A leucine on one of the target's helices sits at the heart of this binding site, where the starting binder meets it with both an aromatic ring and an aliphatic side chain. Beside that helix runs a β-strand whose edge is available for backbone hydrogen bonds. The target is a DUF523 domain-containing protein from Spirochaetales, possibly a single domain of it, and the binder is a minibinder of 66 residues. All structures and binding effects described here are predicted by computation, and none is measured.

Target sequence: MKKDTLVISACLAGSCCRYDGSSAPLSCLNELAEVFELIALCPEQLGGLPSPRPCAELVAGRVLTKDGSDLTEAFLKGARTSLSLARAQGCRAALLMERSPSCGSTCVYDGTFSGTLVEGEGIFASLLREQGFSLYTPKTIDALMKASTALCGSGPR

Starting binder sequence: GRKLKFSIGLYNPGKDENGNDLFYVYLVVGKFRARFIIDATLVKEDEVEEYKKKYQDYIEEQEKLQ

Backbone model:
Amino acid sequence: MKKDTLVISACLAGSCCRYDGSSAPLSCLNELAEVFELIALCPEQLGGLPSPRPCAELVAGRVLTKDGSDLTEAFLKGARTSLSLARAQGCRAALLMERSPSCGSTCVYDGTFSGTLVEGEGIFASLLREQGFSLYTPKTIDALMKASTALCGSGPR
Amino acid sequence: GRKLKFSIGLYNPGKDENGNDLFYVYLVVGKFRARFIIDATLVKEDEVEEYKKKYQDYIEEQEKLQ
Repeated sequence: MKKDTLVISACLAGSCCRYDGSSAPLSCLNELAEVFELIALCPEQLGGLPSPRPCAELVAGRVLTKDGSDLTEAFLKGARTSLSLARAQGCRAALLMERSPSCGSTCVYDGTFSGTLVEGEGIFASLLREQGFSLYTPKTIDALMKASTALCGSGPR
Repeated sequence: GRKLKFSIGLYNPGKDENGNDLFYVYLVVGKFRARFIIDATLVKEDEVEEYKKKYQDYIEEQEKLQ
């Protein structure tokens, strides 16, 4: 009866919260909203970072801008806050923007500021996976939709 | 004009080192099928009402700018 809640990166829900001030809205957002109650979070803003802001990449476990500013503590604050709020809404899954040093769940930039990708996870994605969340990207929305038709735990059949 | 849809949420992540309850007081903005949690502040139990008023004041100021 009641829809499951789903964390979604706020830029995928249409918020202009990316580092360059842009959004990345999903074309299928309405279909997602028919199935899930969407909880839009931007960990970088919840960590106190503005939009727009300097581009940052993961470098040896830190989040750095190209000119060397260290944003790691802001990213961690935002990730922990986002997790706490996701739990308050009962979320157990997340649909996350790729490549982000917060939300990337399969690949991230390699810290050379050259557009080069490596396998890896952003700070928020890693925290969510550690906490047992199921993580999805725009490329795996079909799997997310199939998972939504499965029964949630011990409910009646 | 348009009226801003919002609610103020509470979440207890646990207690501090002295056993006092802590709460995130957070602002939820949005309507229908999507909600945006746009700010959250971790506070002690006896500060909750102060921070709820802060978010109410923030919303009232945003409505004046429209």

In the starting model, the binder's third strand pairs with the target's strand. Binder R35 makes backbone hydrogen bonds with target L38 and A40, and binder I37 makes one with A40. Their side chains also take part: R35 forms a salt bridge with target E37 and rests on I39, while I37 lies against L41 and the central leucine, L85. Between them, binder F36 covers target A13, S15 and A40.

The binder's first two strands present tyrosines to the helix. Y11 lies on target S84 and A88, Y24 on T81 and S84, and Y26 on L85, with a hydrogen bond to Q89. In a loop, binder R33 hydrogen-bonds to the backbone of target A33 and comes close to the similarly charged K3.

Each candidate is built on the template, meaning the best design so far, and compared with it. Initially, the template is the starting binder.

## Candidate 1: I37M

With I37M, in the binder's third strand, predicted affinity decreases. The isoleucine joins the strand pairing at target A40 and fits against L41 and L85, whereas the methionine variant has no reliable placement on the target. Methionine is also hydrophobic, but it is longer, more flexible and unbranched. A compact β-branched residue probably suits both the strand and the space between these leucines better. The template keeps I37.

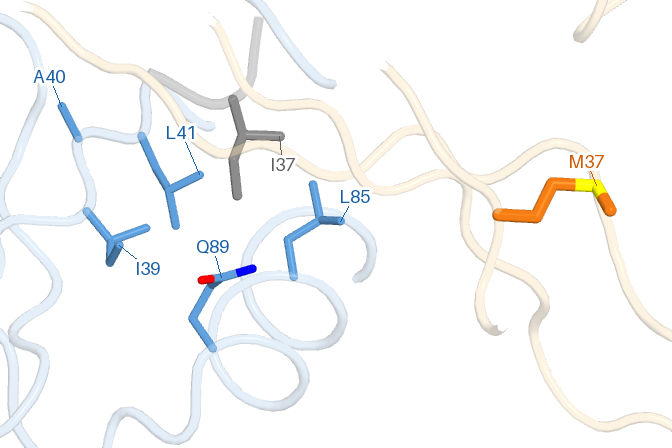
I37M laid onto the template's pose near target I39, A40, L41, L85 and Q89, with the old side chain gray, the new one orange and target residues blue. These views use one predicted model apiece and draw its polar contacts as dashes; the description keeps to bonds found in a majority of the models.

## Candidate 2: D39S

D39S, farther along the same strand, scores below the template. The aspartate only grazes target L46, yet with serine the complex can no longer be modelled with confidence. Serine is shorter and carries no charge, but so faint an original contact does little to explain the result. The mutation is dropped.

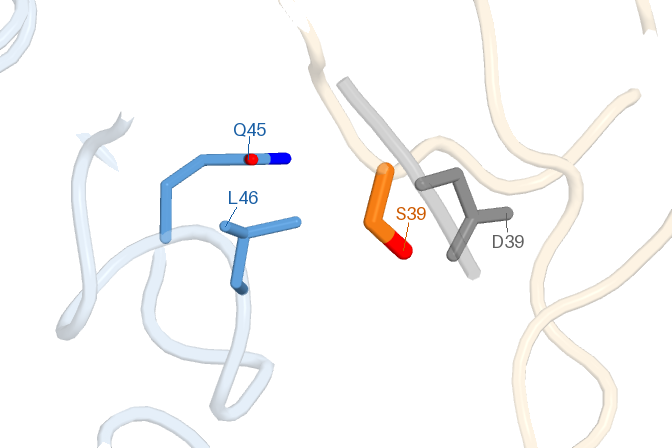
D39S in the binder, shown with target Q45 and L46.

## Candidate 3: D39N

The modelled interaction gets weaker with D39N. Asparagine nearly matches aspartate in size and shape, so it might be expected to preserve the light touch on target L46, but the binder's position becomes uncertain. Together with the serine result, this suggests that the carboxylate matters, through its charge or through hydrogen bonds within the binder. D39 stays.

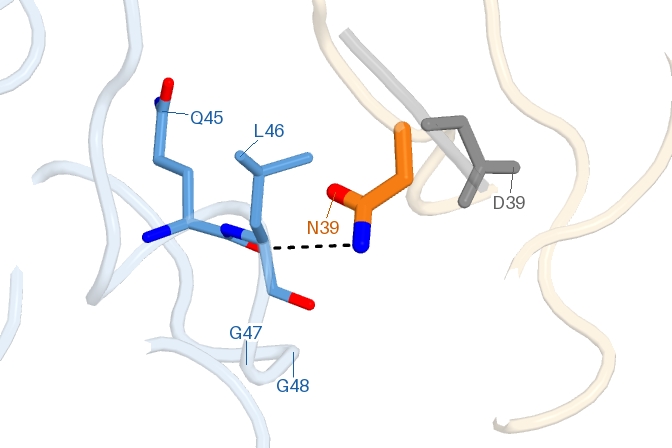
D39N beside target Q45, L46, G47 and G48.

## Candidate 4: I38L

I38L changes another third-strand residue, and predicted affinity increases greatly. The side chain itself just brushes target L46, both before and after. The new contacts appear elsewhere: binder Y24 now reaches target L85, and binder F36 extends its packing to target A10.

Leucine and isoleucine have the same atoms and differ in where they branch. Moving the branch away from the backbone may let the binder's sheet settle more closely onto the target, which would account for gains at a distance from the mutation. I38L becomes the template.

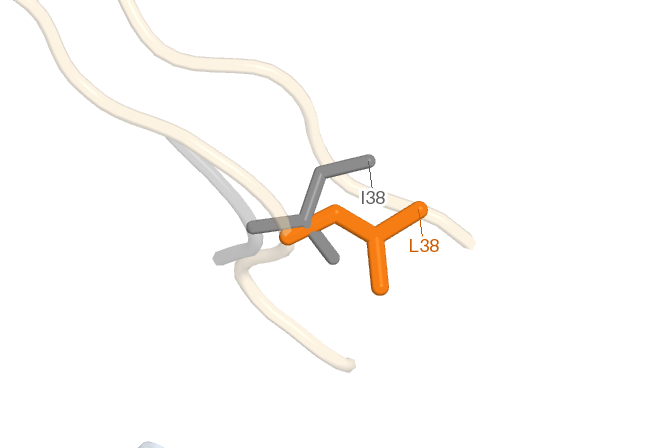
I38L in the binder, with no target residue near enough to be drawn.

## Candidate 5: K44L

K44L, near the end of the third strand, scores far below the new template. The lysine has no lasting contact with the target, and the leucine variant yields no trustworthy arrangement of the complex. No lost contact accounts for this. Trading a charged side chain for a hydrophobic one may disturb the binder's own structure or charge balance. The template retains K44.

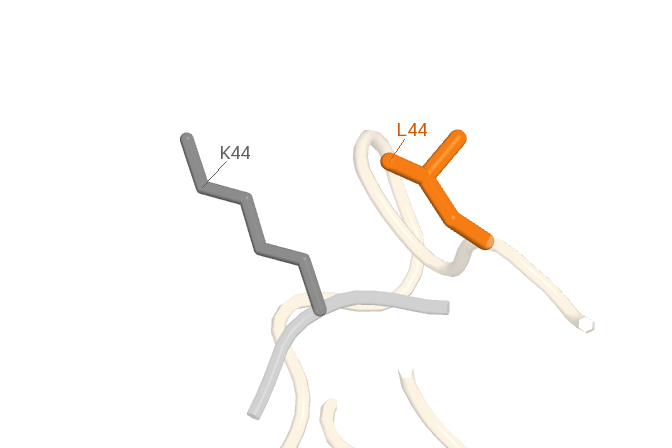
K44L superimposed on the template's pose, with no target residue within drawing range.

## Candidate 6: N12H

When N12H is made in the loop after the binder's first strand, the modelled interface deteriorates sharply. Neither asparagine nor histidine holds a contact with the target, but other residues shift. Binder F36 loses target A10. Binder R33 gains a backbone hydrogen bond with target L38, while also pressing against target K3, which brings positive charges together.

Asparagine often helps shape turns, so the bulkier ring may alter the loop and, through it, the seating of the binder. The added hydrogen bond seems not to repay the lost packing and the likely repulsion. N12H is discarded.

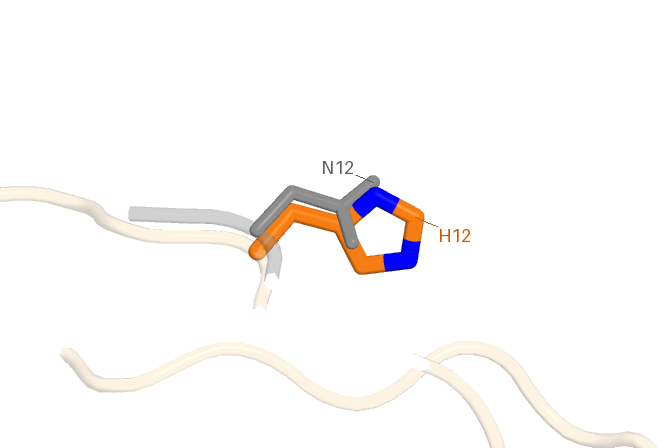
N12H in its binder loop, where no target residue is close enough to appear.

## Candidate 7: R35E

Predicted affinity decreases steeply with R35E. The arginine sits in the paired strand, bonding through its backbone to target L38 and A40, leaning on I39 and forming a salt bridge with E37. With glutamate, no dependable binding geometry emerges. Glutamate can make the same backbone bonds in principle, so the side chain is the likely cause: it turns attraction to E37 into repulsion and offers less length for packing on I39. R35 remains.

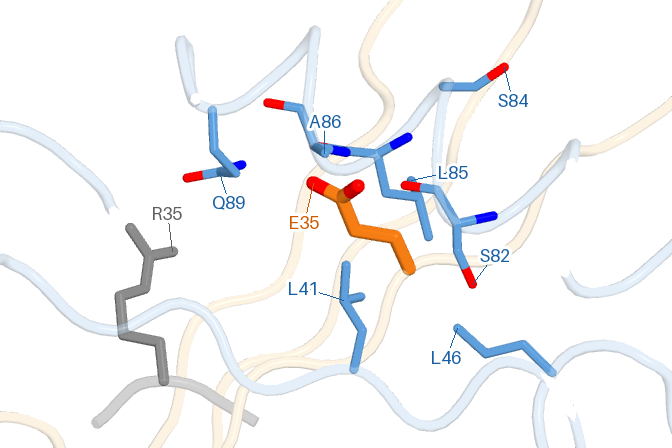
R35E laid onto the template's pose, with target L41, L46, S82, S84, L85, A86 and Q89.

## Candidate 8: D39N

D39N, now made on the template that carries I38L, scores far below that template. As before, the aspartate's marginal contact with target L46 gives way to an uncertain pose. The amide thus falls short in both backgrounds, which strengthens the inference that the carboxylate has a role beyond its visible contact. The template is unchanged.

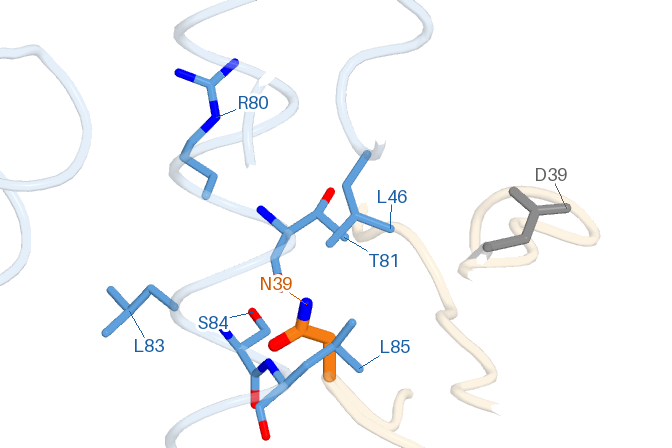
D39N superimposed on the template's pose, with target L46, R80, T81, L83, S84 and L85.

## Candidate 9: P13Q

With the loop mutation P13Q, the modelled interaction gets much weaker. The binder's proline only skims target S84, and the glutamine variant cannot be placed reliably. Proline restricts the backbone, and its contribution may be to hold this loop in shape just beyond Y11, which lies on the target helix. A flexible glutamine would release that restraint. P13 is kept.

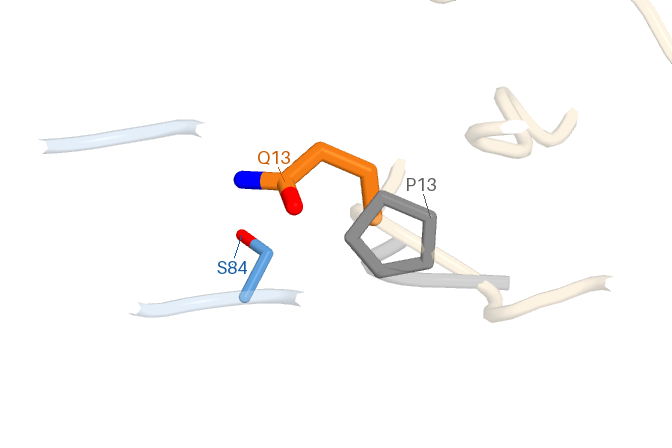
P13Q laid onto the template's pose next to target S84.

## Candidate 10: F36I

F36I, in the middle of the paired strand, brings a large decrease in predicted affinity. The phenylalanine spreads over target A10, A13, S15 and A40, while the isoleucine variant has no well-defined position on the target. These target side chains are small and leave room for a broad ring. Isoleucine is hydrophobic and favors strands, but it probably lacks the reach to cover this patch. The template keeps F36.

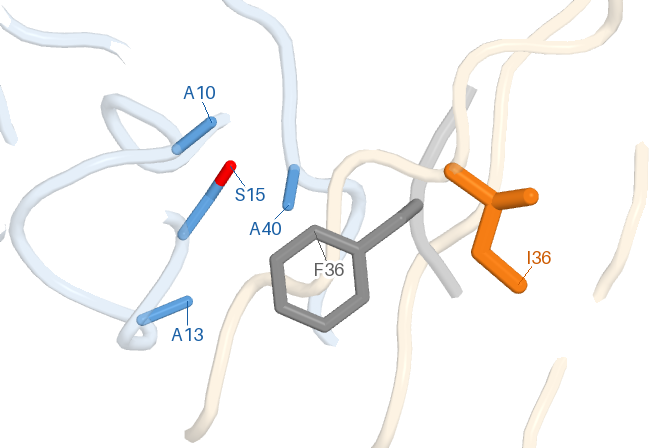
F36I superimposed on the template's pose, with target A10, A13, S15 and A40.

## Candidate 11: D39V

The modelled interface deteriorates markedly with D39V. A strand-favoring, nonpolar valine might seem a natural neighbor for target L46, which the aspartate hardly touches, yet the predicted complex again becomes unreliable. Serine, asparagine and valine differ in size and polarity, and all lack the negative charge. That shared loss is a plausible explanation, although the target contacts do not establish it. D39 stays in place.

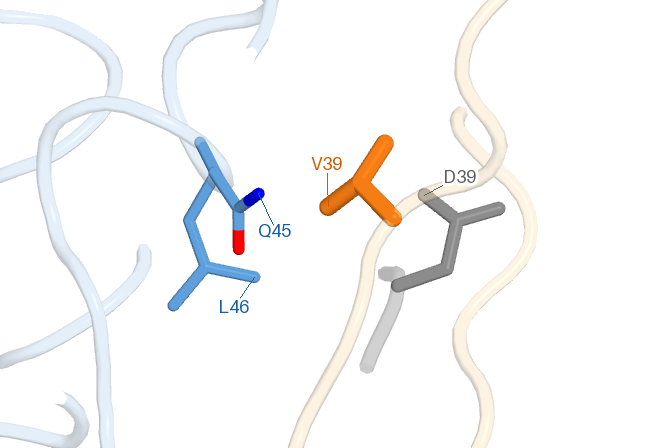
D39V shown with target Q45 and L46.

## Candidate 12: I37Y

I37Y scores far below the template. Isoleucine fits against target L41 and L85 while its backbone bonds to A40, and with tyrosine there is no convincing docked arrangement. The large ring and polar hydroxyl may be hard to accommodate so close to the paired backbones. Since methionine also falls short here, the position appears to need isoleucine's compact, branched shape as well as its hydrophobicity. I37 is retained.

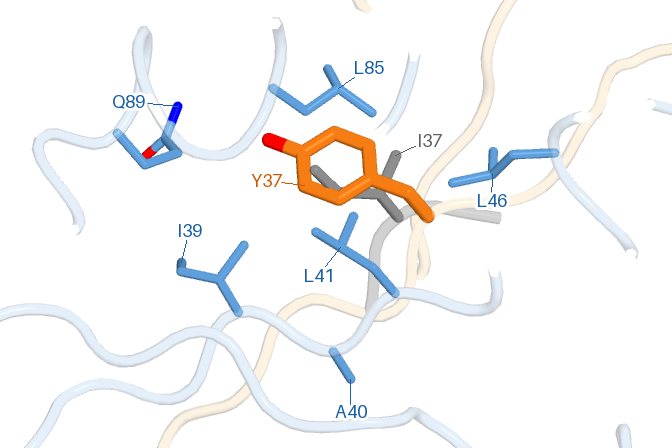
I37Y among target I39, A40, L41, L46, L85 and Q89.

## Candidate 13: Y26I

Y26I, on the binder's second strand, makes the modelled interaction much weaker. Tyrosine lays its ring on target L85 and hydrogen-bonds to Q89. Isoleucine scarcely reaches L85 and makes no bond to Q89, and binder Y11 also loses its packing on target S84. Tyrosine probably suits this spot because it serves a nonpolar residue and its polar neighbor together. The mutation removes both ring and hydroxyl, so their contributions cannot be separated. Y26 remains.

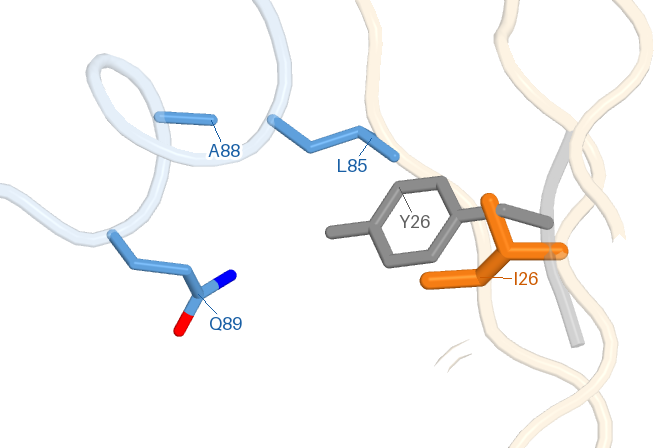
Y26I facing target L85, A88 and Q89.

## Candidate 14: Y24E

Predicted affinity decreases greatly with Y24E, also on the second strand. The tyrosine lies along target T81, S84 and L85, whereas the glutamate variant leaves the binder's location in doubt. Glutamate gives up the flat packing surface and would bring a charge against an uncharged stretch of helix, where shedding its water is likely to be costly. The template keeps Y24.

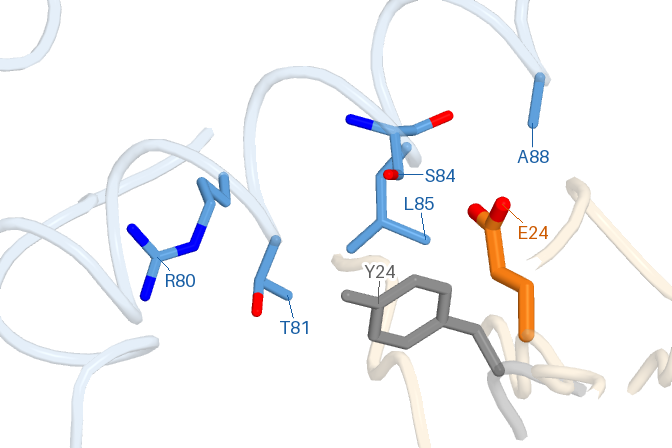
Y24E laid onto the template's pose, with target R80, T81, S84, L85 and A88.

## Candidate 15: R33Q

R33Q, in the loop before the third strand, leaves predicted affinity essentially unchanged. In the current template, the arginine rests on target A33 and forms a salt bridge with E34. Glutamine gives up the salt bridge, keeps A33, adds packing on L29 and N30, and hydrogen-bonds to N30. The two sets of interactions seem to be of similar value, suggesting that this position can use either a charged or a neutral polar side chain. With no clear gain, R33 stays.

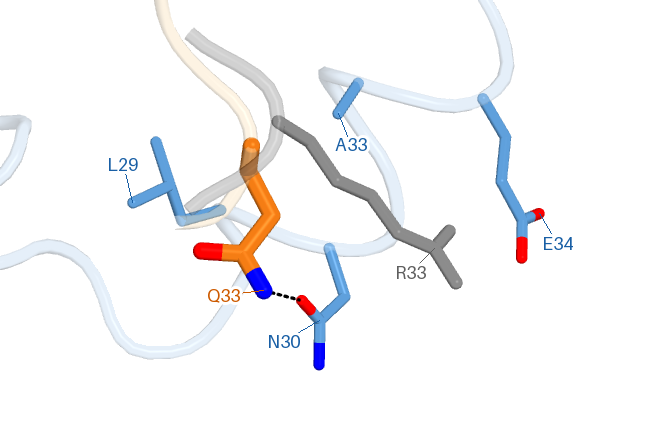
R33Q near target L29, N30, A33 and E34.

## Candidate 16: F6Y

With F6Y, on the binder's first strand, the modelled interface improves. Neither ring makes a persistent contact with the target, but binder L38 gains a backbone hydrogen bond to target Q45. The added hydroxyl may adjust the binder's internal packing enough to bring the third strand into position for that bond, though the contacts do not show how. F6Y joins I38L in the template.

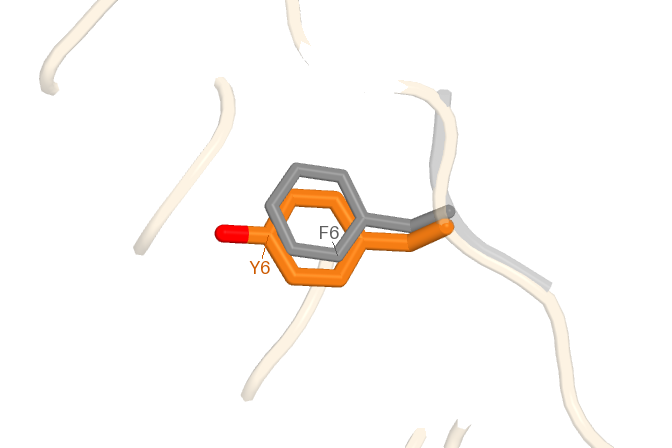
F6Y in the binder, with no target residue near enough to be shown.

## Candidate 17: D46S

D46S, in the binder's helix, scores about level with the template. Neither aspartate nor serine engages the target in a sustained way. The same exchange is unfavorable at binder position 39, so the effect of removing an acidic group appears to depend on its surroundings. The template keeps D46.

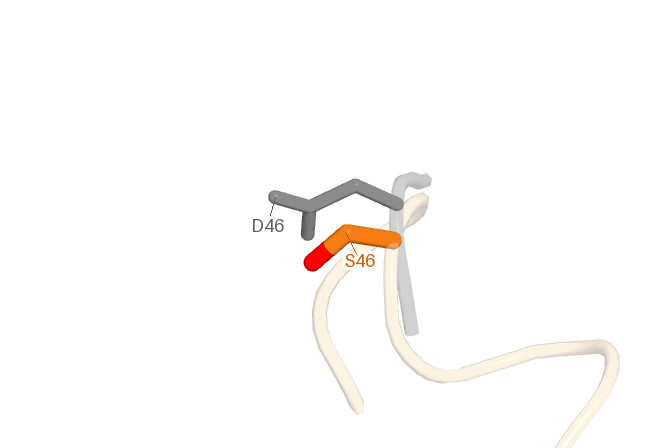
D46S in the binder, with no target residue within drawing range.

## Candidate 18: K44L

K44L is made again, this time with F6Y present, and the modelled interaction gets much weaker. The lysine still has no stable target contact, and the leucine variant again lacks a credible pose. The contacts offer no explanation, but the repeated result fits an indirect role for this lysine. K44 is retained.

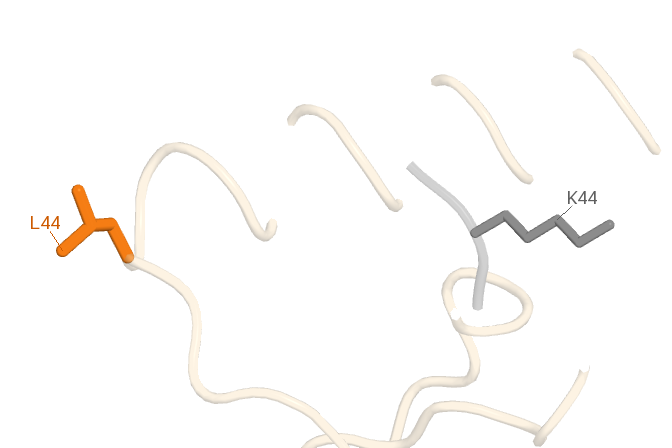
K44L laid onto the template's pose, with no target residue close enough to be drawn.

## The final design and what the target wants

The best design overall is F6Y/I38L. It scores far above the starting binder, and its interface is predicted with confidence.

Final binder sequence: GRKLKYSIGLYNPGKDENGNDLFYVYLVVGKFRARFILDATLVKEDEVEEYKKKYQDYIEEQEKLQ

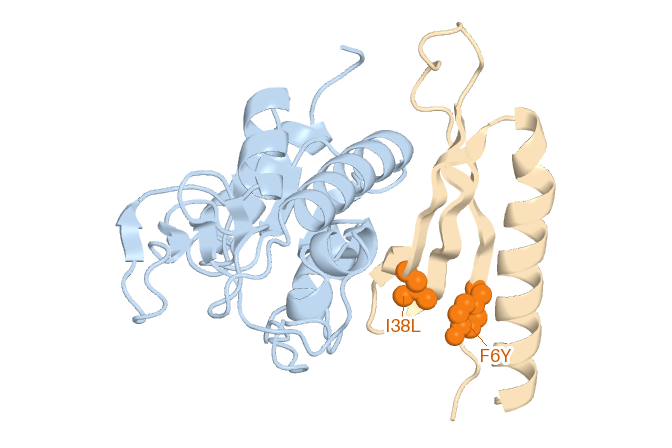
The whole final complex, with the target pale blue, the binder pale orange and the side chains that differ from the start as orange spheres.

The predictions favor a binder that pairs a strand with target L38 and A40 and covers the neighboring helix around L85. Along that strand, they favor a long, positive side chain at binder position 35 for target E37 and I39, a broad aromatic at 36 over A10, A13, S15 and A40, and a compact, branched hydrophobe at 37 against I39, L41 and L85. Against the helix, they favor tyrosine at binder position 24 for packing and at 26 for packing plus a hydrogen bond to Q89. Binder Y11 covers target S84 and A88, although no alternative is tested there. Position 33 accepts arginine or glutamine.

Residues with little direct contact matter too. The predictions favor L38 and Y6 in the binder, apparently for how they position the interface, and favor keeping N12, P13, D39 and K44. They disfavor negative charge at binder positions 24 and 35, isoleucine in place of the rings at 26 and 36, and a longer or bulkier side chain at 37.